# A nanobody against the HicA toxin

The binder covers a mostly helical surface of HicA, a toxin from a Lachnospiraceae toxin-antitoxin system, where hydrophobic side chains lie among charged ones. The binder is a nanobody (VHH) of 116 residues.

Target sequence, possibly one domain of the protein: MPKKKDLIEKLFRKPYPRNFTTRELDTLMGKCNCVKFQGGRGSGIGYRHTITGRQVQFDGPHPGNELYRDMVDRIKNFIIEIDEKE

Starting design: QVQLQESGGGLVQAGGSLRLSCVASGRISDNIIMVWFRQAPGKERKFVAAIFRDSTHYAESVKGRFTISRDNAKNTVHLQMNSLKPEDTAVYYCHSLYLRDDPSYWGKGTQVTVSS

The predicted pose of the binder on its target:
Amino acid sequence: MPKKKDLIEKLFRKPYPRNFTTRELDTLMGKCNCVKFQGGRGSGIGYRHTITGRQVQFDGPHPGNELYRDMVDRIKNFIIEIDEKE
Amino acid sequence: QVQLQESGGGLVQAGGSLRLSCVASGRISDNIIMVWFRQAPGKERKFVAAIFRDSTHYAESVKGRFTISRDNAKNTVHLQMNSLKPEDTAVYYCHSLYLRDDPSYWGKGTQVTVSS
Repeated sequence: MPKKKDLIEKLFRKPYPRNFTTRELDTLMGKCNCVKFQGGRGSGIGYRHTITGRQVQFDGPHPGNELYRDMVDRIKNFIIEIDEKE
Repeated sequence: QVQLQESGGGLVQAGGSLRLSCVASGRISDNIIMVWFRQAPGKERKFVAAIFRDSTHYAESVKGRFTISRDNAKNTVHLQMNSLKPEDTAVYYCHSLYLRDDPSYWGKGTQVTVSS
């Protein structure tokens, strides 16, 4: 299993990671004390930080299993912000 | 244990530039994300910029105007702030974010005031 450090390194690759998968995201978020939840329409995904209660949620379809660039940016913001609040 | 000390803040006219520095007392390892936050009076701290190894990430409000950089030889992180606006007025904090269970560290902050 990839370590948290390796997933963060991949998430921060310049200019963006080519193929950061939703499986890798699930693993990273688990290592950050987050729980996954399903979005309101059943097709979206979200993560809730168990300590602070902060959430990030992505709507809509997932035709591939890879993160879009805006999702990568939002995950970076989220990881930084939950650490700030812990 | 790492201690962080910011410097370089001051009063500047809109459109001007400032360069902030954050010096760490201990070695900054490759496993640490260094982050600048800012806090305007009565507001929550907001993310500004982050650097992890050679990778940088910026808040949308500062992208293209601010540049974060790291000088590993001096254990220093910089924030070059160009095209400053009154909305950039805040106390700027340097923050170390460990990717493990180690504690995070904060600096004491440096005031940046941008006059119109």

All structures and outcomes here come from computer prediction, and real binding may differ.

Numbering runs sequentially along each chain, not by an antibody scheme, and "position" always refers to the binder. Each mutant is built on the best design so far, the incumbent, and compared with it.

At the start, the binder's CDR1 and CDR2 loops meet the target's F12, with CDR2 also reaching E9 and N77. CDR3 meets the target's K5, I8 and D83, while framework aromatics cover its I80 and E84.

## The loops around the target's F12 and D83

Q: Do S to Q at position 55 and H to T at position 95 leave predicted binding better or worse?

A: Far worse, by prediction. In the incumbent, S55 hydrogen-bonds to the backbone of the target's F12, and H95 to the target's D83. The mutant has no reliable placement. A longer glutamine and a shorter threonine could each miss those partners.

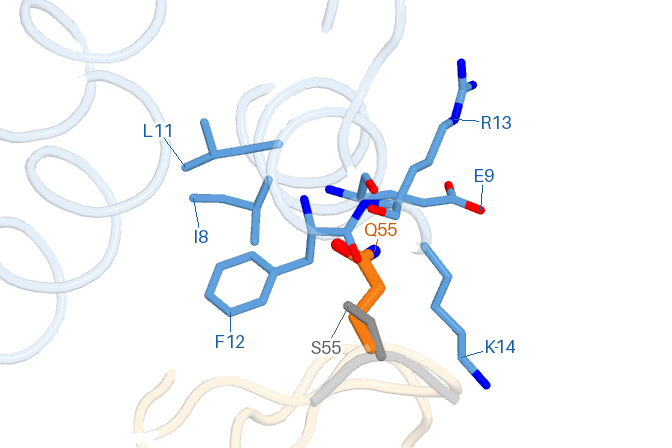
S to Q at position 55 near the target's F12, R13 and K14, with the mutant laid onto the earlier pose, the old side chain gray, the new one orange and target residues blue. These views use one predicted model apiece and draw its polar contacts as dashes; some don't hold up in repeat predictions, and the text doesn't count them.

Q: How do I to M at position 33 and L to P at position 97 rate for binding?

A: Very harmful, the prediction suggests. I33 rests against the target's F12 and L97 against its D83, but the mutant's contacts are uncertain. Proline may distort the base of CDR3, though the methionine could also contribute.

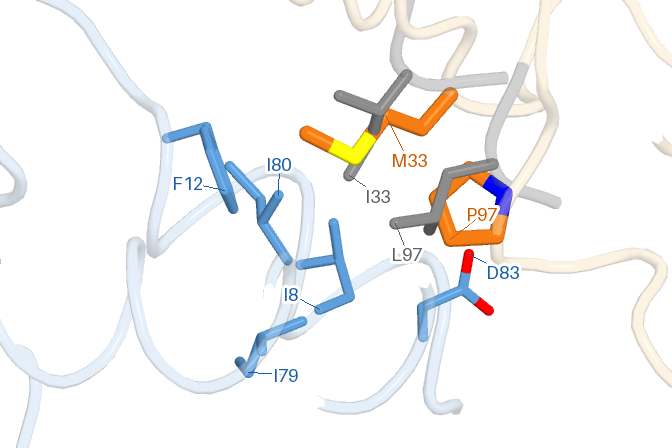
L to P at position 97 and I to M at position 33, with the target's I8, F12, I80 and D83.

Q: With D to T at position 54 and H to N at position 57, is the complex more or less stable?

A: Less stable, as modelled. D54 only grazes the target's K14, whereas H57 lies against its D73 and K76 and hydrogen-bonds to its N77. No dependable pose emerges. Losing the histidine ring is the likelier cause, since it has more contacts at stake.

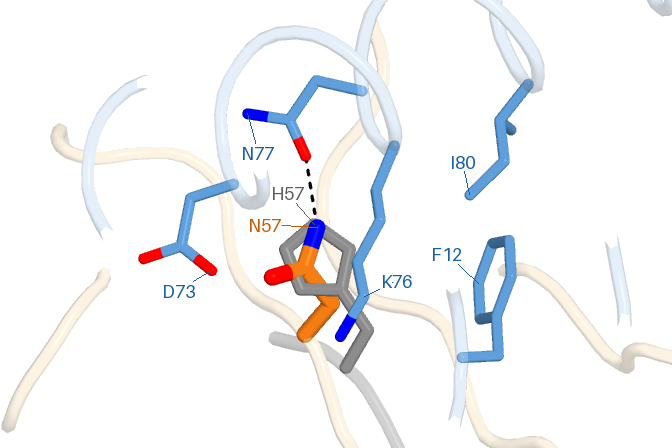
H to N at position 57, with the target's D73, K76 and N77.

Q: Is a mutant with N to S at position 31 and F to L at position 52 likely to gain or lose affinity?

A: It is predicted to gain, and becomes the incumbent with both changes. L52 sits against the target's E9 and F12, as the phenylalanine did. S31 brushes the target's K5, like the asparagine, and now E9 too. Smaller side chains may fit more easily, but such similar contacts do not explain the gain.

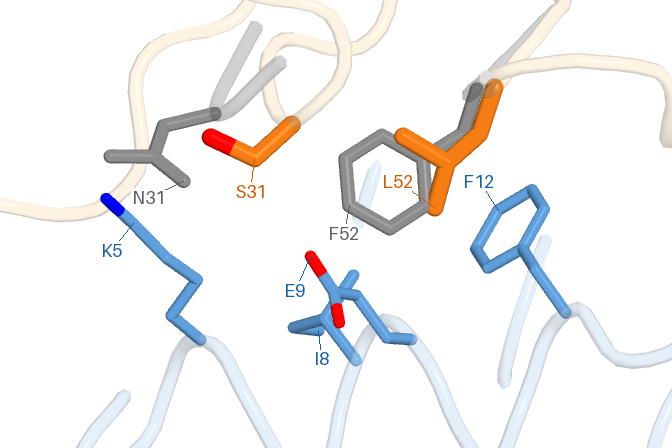
F to L at position 52 and N to S at position 31, with the target's K5, I8, E9 and F12.

Q: Were the binder to carry S to A at position 31 and H to F at position 95, how would it fare?

A: Far worse than the incumbent, by prediction. S31 lightly touches the target's K5 and E9, and H95 now only skims its D83. The mutant cannot be placed with confidence. Both changes remove hydrogen-bonding groups, which may matter beside these charged residues.

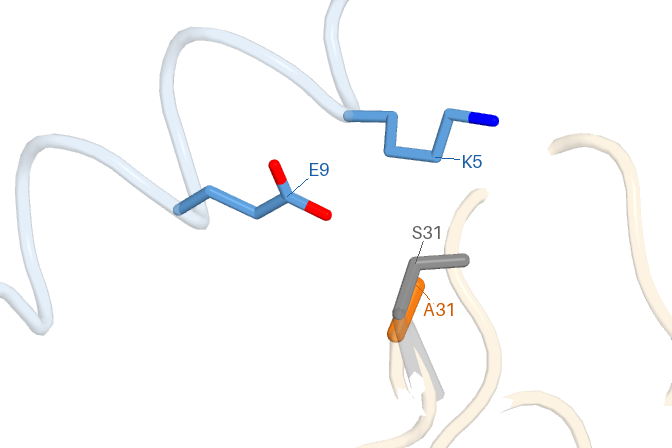
S to A at position 31, with the target's K5 and E9.

Q: With S to T at position 55 and L to W at position 97, is the mutant predicted to bind better or worse than the incumbent?

A: Worse, in the model. T55 touches the target's F12 and K14 but loses the serine's backbone hydrogen bond. Where L97 meets the target's I80 and D83, W97 also reaches I8 and I79 and hydrogen-bonds to D83. The extra contact does not rescue the pair.

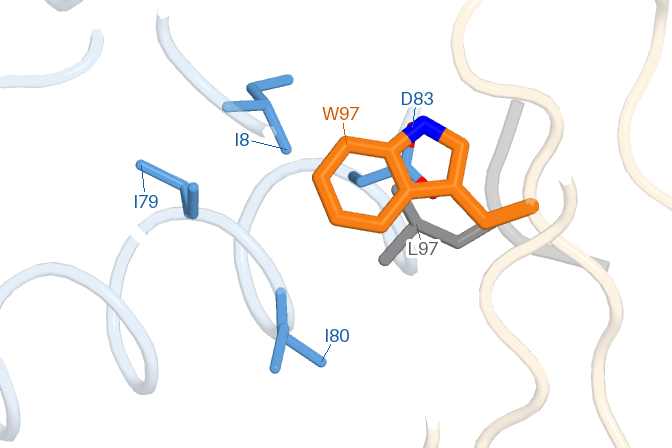
L to W at position 97, with the target's I8, I79, I80 and D83.

## CDR2 and its neighbours

Q: How do S to D at position 31 and L to Y at position 52 rate?

A: Most likely neutral for predicted binding, so the incumbent stays. D31 gives up the serine's light touch on the target's K5 and E9. Y52 keeps the leucine's contacts with the target's E9 and F12 and adds R13. Position 52 seems to accept a ring, though opposing effects could be cancelling.

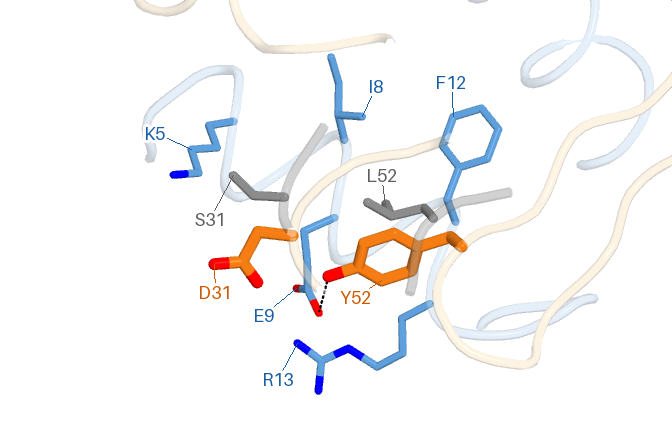
L to Y at position 52 and S to D at position 31, with the target's K5, E9, F12 and R13.

Q: Would S to G at position 55 and H to N at position 57 make the complex more or less stable?

A: Less stable, by prediction, with no trustworthy pose. Glycine lacks the hydroxyl that serine can offer the backbone of the target's F12. Asparagine lacks the ring that lies against the target's D73 and K76. Either loss could loosen CDR2.

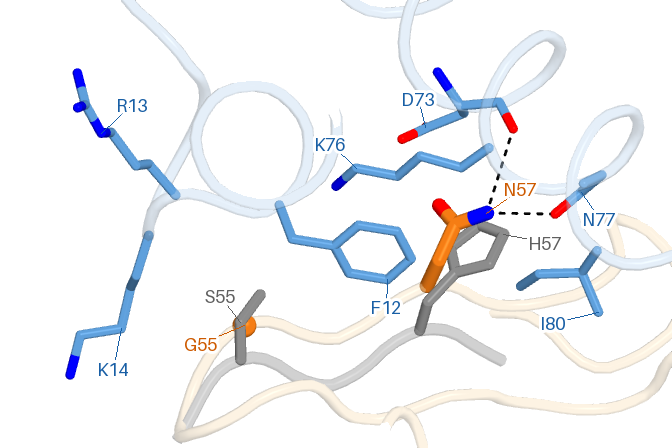
H to N at position 57 and S to G at position 55, with the target's F12, K14, D73, K76 and N77.

Q: Does a mutant with D to Y at position 54 and R to E at position 100 gain or lose affinity?

A: It is expected to lose affinity. Y54 replaces a faint contact with a backbone hydrogen bond to the target's K14. E100 just reaches the target's K5, where the arginine has no steady partner. Elsewhere, the binder's S104 gains a hydrogen bond to the target's D83, while the binder's R45 loses its salt bridge to the target's E84. That loss may outweigh the gains.

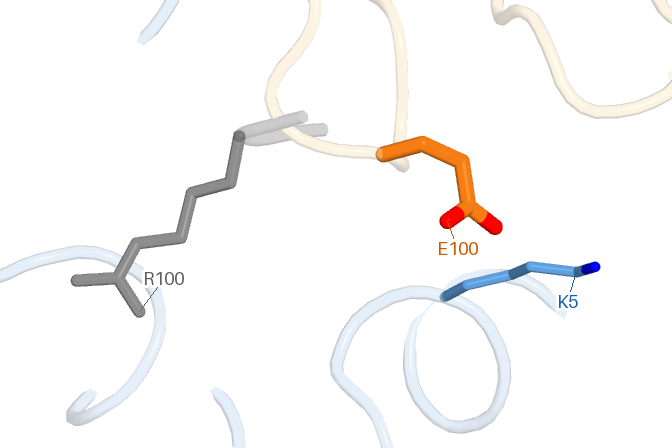
R to E at position 100 near the target's K5, with the old binder laid onto the new pose.

Q: How would the binder fare with S to V at position 55 and Y to E at position 98?

A: Far worse, the model suggests, and its placement is uncertain. Valine cannot make the serine's side-chain hydrogen bond to the target's F12 backbone. Y98 sits at the edge of the target's D83, so a glutamate there may add repulsion.

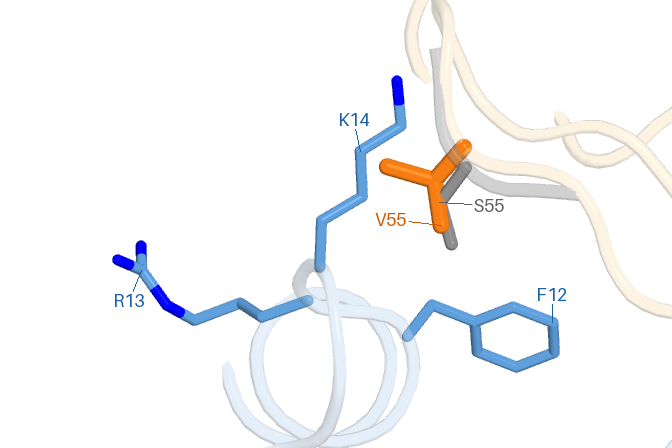
S to V at position 55, with the target's F12, R13 and K14.

## The flanks of the target's first helix

Q: Do I to L at position 33 and R to D at position 100 leave predicted binding better or worse?

A: Better, by prediction, and both pass into the new incumbent. L33 keeps the isoleucine's contact with the target's F12. D100 settles against the target's K5, which the arginine does not steadily touch, while the binder's L97 loses the target's I80. An acid plausibly suits that lysine, but the earlier glutamate was part of a losing pair, so charge alone guarantees nothing.

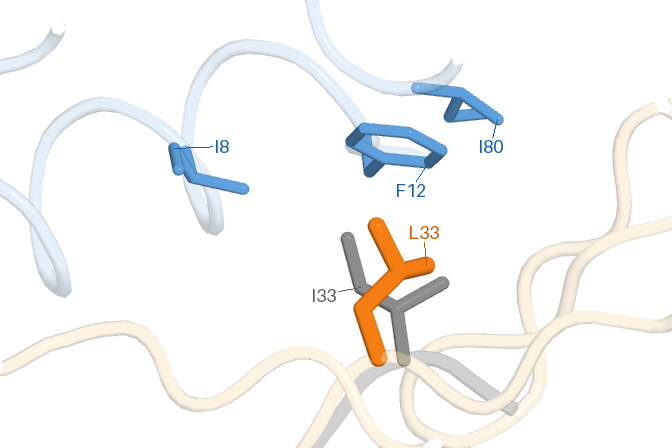
I to L at position 33, with the target's I8, F12 and I80.

Q: How do R to A at position 53 and D to Y at position 101 rate?

A: Harmful to predicted binding. Alanine removes the arginine's salt bridge to the target's E9, the probable cause. Position 101 has no lasting target contact before or after, and the binder's L99 slips off the target's K5.

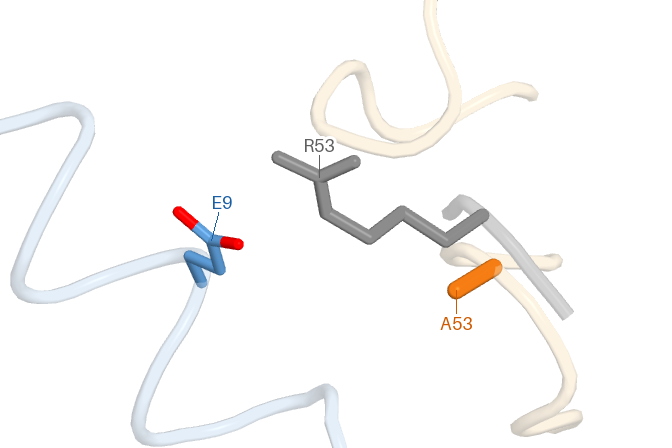
R to A at position 53, with the target's E9.

Q: With A to L at position 50 and L to F at position 97, is the complex more or less stable?

A: Much less stable, as computed. A50 grazes the target's I80, and L97 rests on its D83. The mutant yields no credible pose, perhaps because two enlarged side chains crowd that helix.

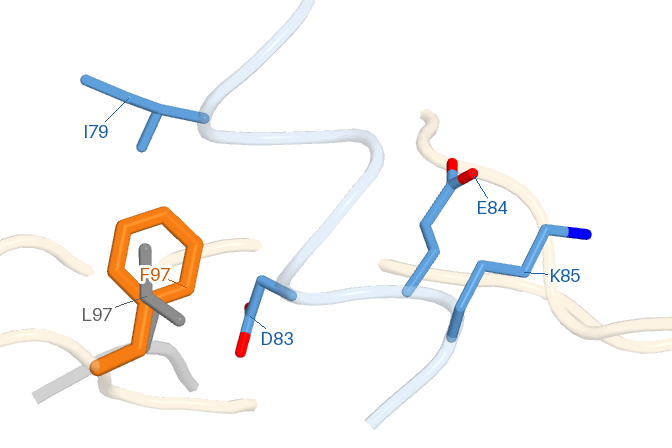
L to F at position 97, with the target's I79, D83, E84 and K85.

Q: Is a mutant with S to T at position 31 and L to S at position 52 likely to gain or lose affinity?

A: A large loss is predicted, with no clear pose. S31 has only slight contact, but L52 covers the target's I8, E9 and F12. Serine is probably too small and polar for a spot that phenylalanine, leucine and tyrosine can all fill.

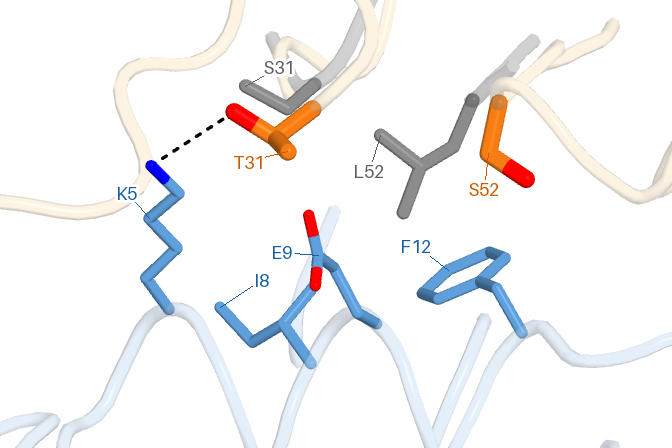
L to S at position 52 and S to T at position 31, with the target's K5, I8, E9 and F12.

## The rim of the interface

Q: Were the binder to carry L to F at position 33 and H to N at position 57, how would it fare?

A: Far worse, by prediction, and the pose is doubtful. A ring replacing L33 may crowd the target's F12, while H57's contacts with the target's K76 and N77 are at risk. Asparagine at 57 has now appeared in three losing pairs, though never alone.

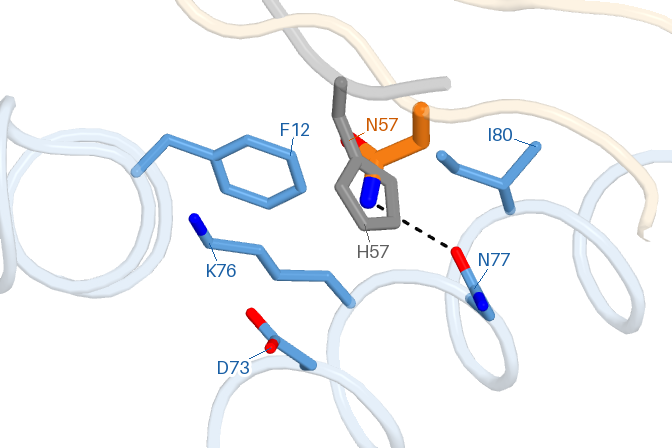
H to N at position 57, with the target's F12, K76 and N77.

Q: After S to L at position 55 and S to Q at position 104, is the binder expected to hold the target better or worse than the incumbent does?

A: Worse, in the model. Q104 hydrogen-bonds to the target's D83, where the serine has no steady contact, and the binder's H57 gains contact with the target's F12. L55, however, merely leans on F12, and the lost backbone hydrogen bond may count for more.

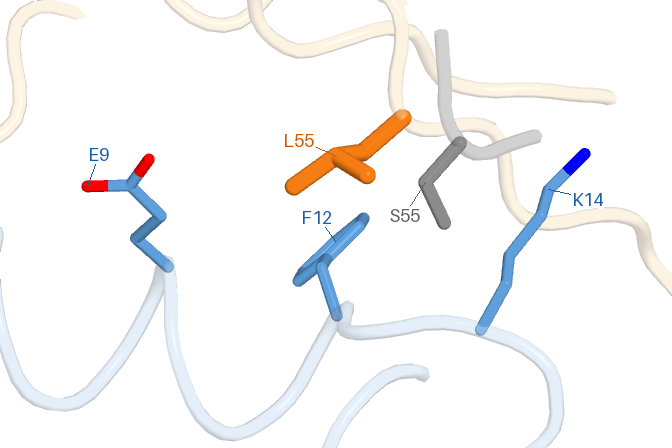
S to L at position 55, with the target's E9, F12 and K14.

Q: How does S to V at position 55 rate on its own?

A: Harmful, by prediction. Valine touches the target's F12 and K14 but drops the hydrogen bond to the F12 backbone. This isolates a cost at position 55, and suggests that nonpolar contact cannot replace that bond.

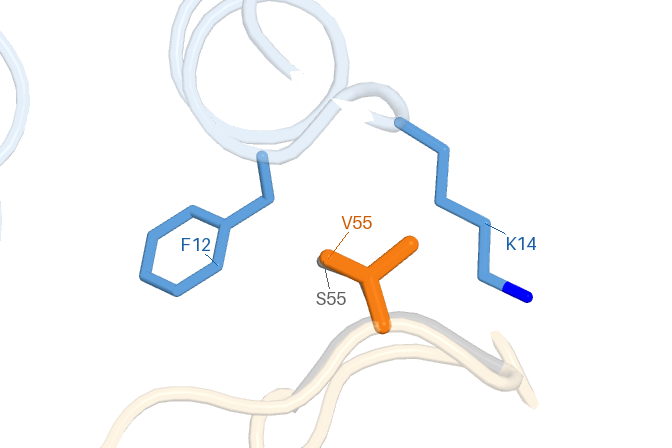
S to V at position 55, with the target's F12 and K14.

Q: Would P to E at position 103 make the complex more or less stable?

A: Much more stable, as modelled, and this mutant becomes the incumbent. Neither side chain holds a steady target contact. Instead, the binder's D100 gains a salt bridge to the target's K5, its D102 meets the target's K4, and its H95 settles against the target's D83. Removing proline may let CDR3 rearrange, and the added negative charge may suit the lysines.

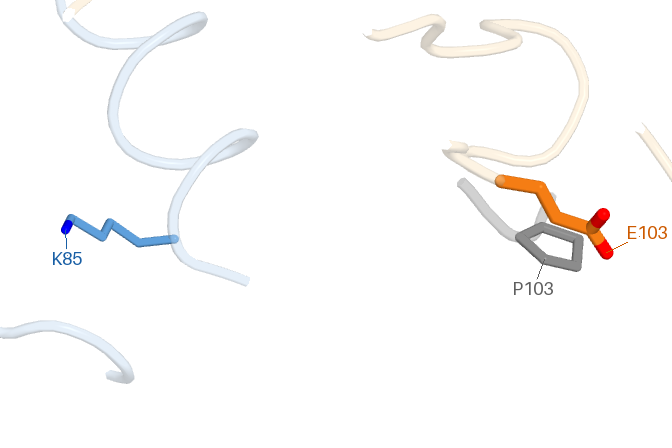
P to E at position 103, with the target's K85.

## What the target wants from a binder

That last mutant is the best design overall, predicted to bind far better than the start and with a confidently modelled interface. It carries S31, L33, L52, D100 and E103.

Final design: QVQLQESGGGLVQAGGSLRLSCVASGRISDSILMVWFRQAPGKERKFVAAILRDSTHYAESVKGRFTISRDNAKNTVHLQMNSLKPEDTAVYYCHSLYLDDDESYWGKGTQVTVSS

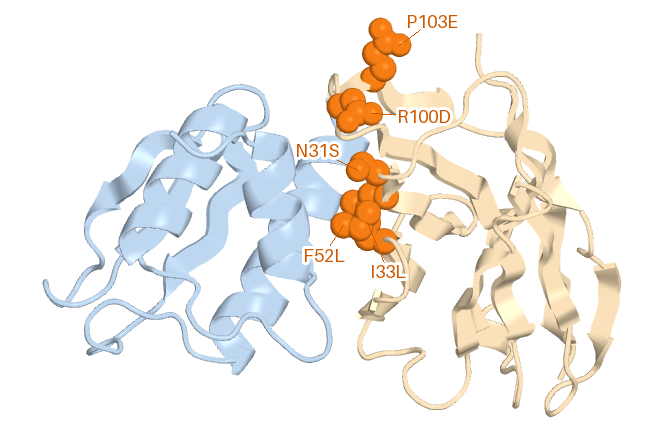
The whole final complex, with the target pale blue, the binder pale orange and side chains that differ from the start as orange spheres.

The predictions favor a hydrophobic centre. The binder's L33 and L52 cover the target's F12, its L99 meets the target's I8, and its framework F37, F47 and W106 cover the target's I80 and E84. Leucine remains the choice at position 97.

Around that centre, they favor well-placed polar groups. The binder's S55 bonds to the target's F12 backbone, H57 to its N77, H95 to its D83 and S31 to its E9. Salt bridges join the binder's R53, R45 and E44 to the target's E9, E84 and R54, respectively. In CDR3, they favor glutamate over proline at 103, with the binder's D100 and D102 pairing with the target's K5 and K4.

The predictions argue against replacing S55, where every substitute tried was part of a losing mutant. On evidence from paired changes only, they also disfavor losing R53 or either histidine, serine at 52, added bulk at 33, 50 or 97, and proline at 97.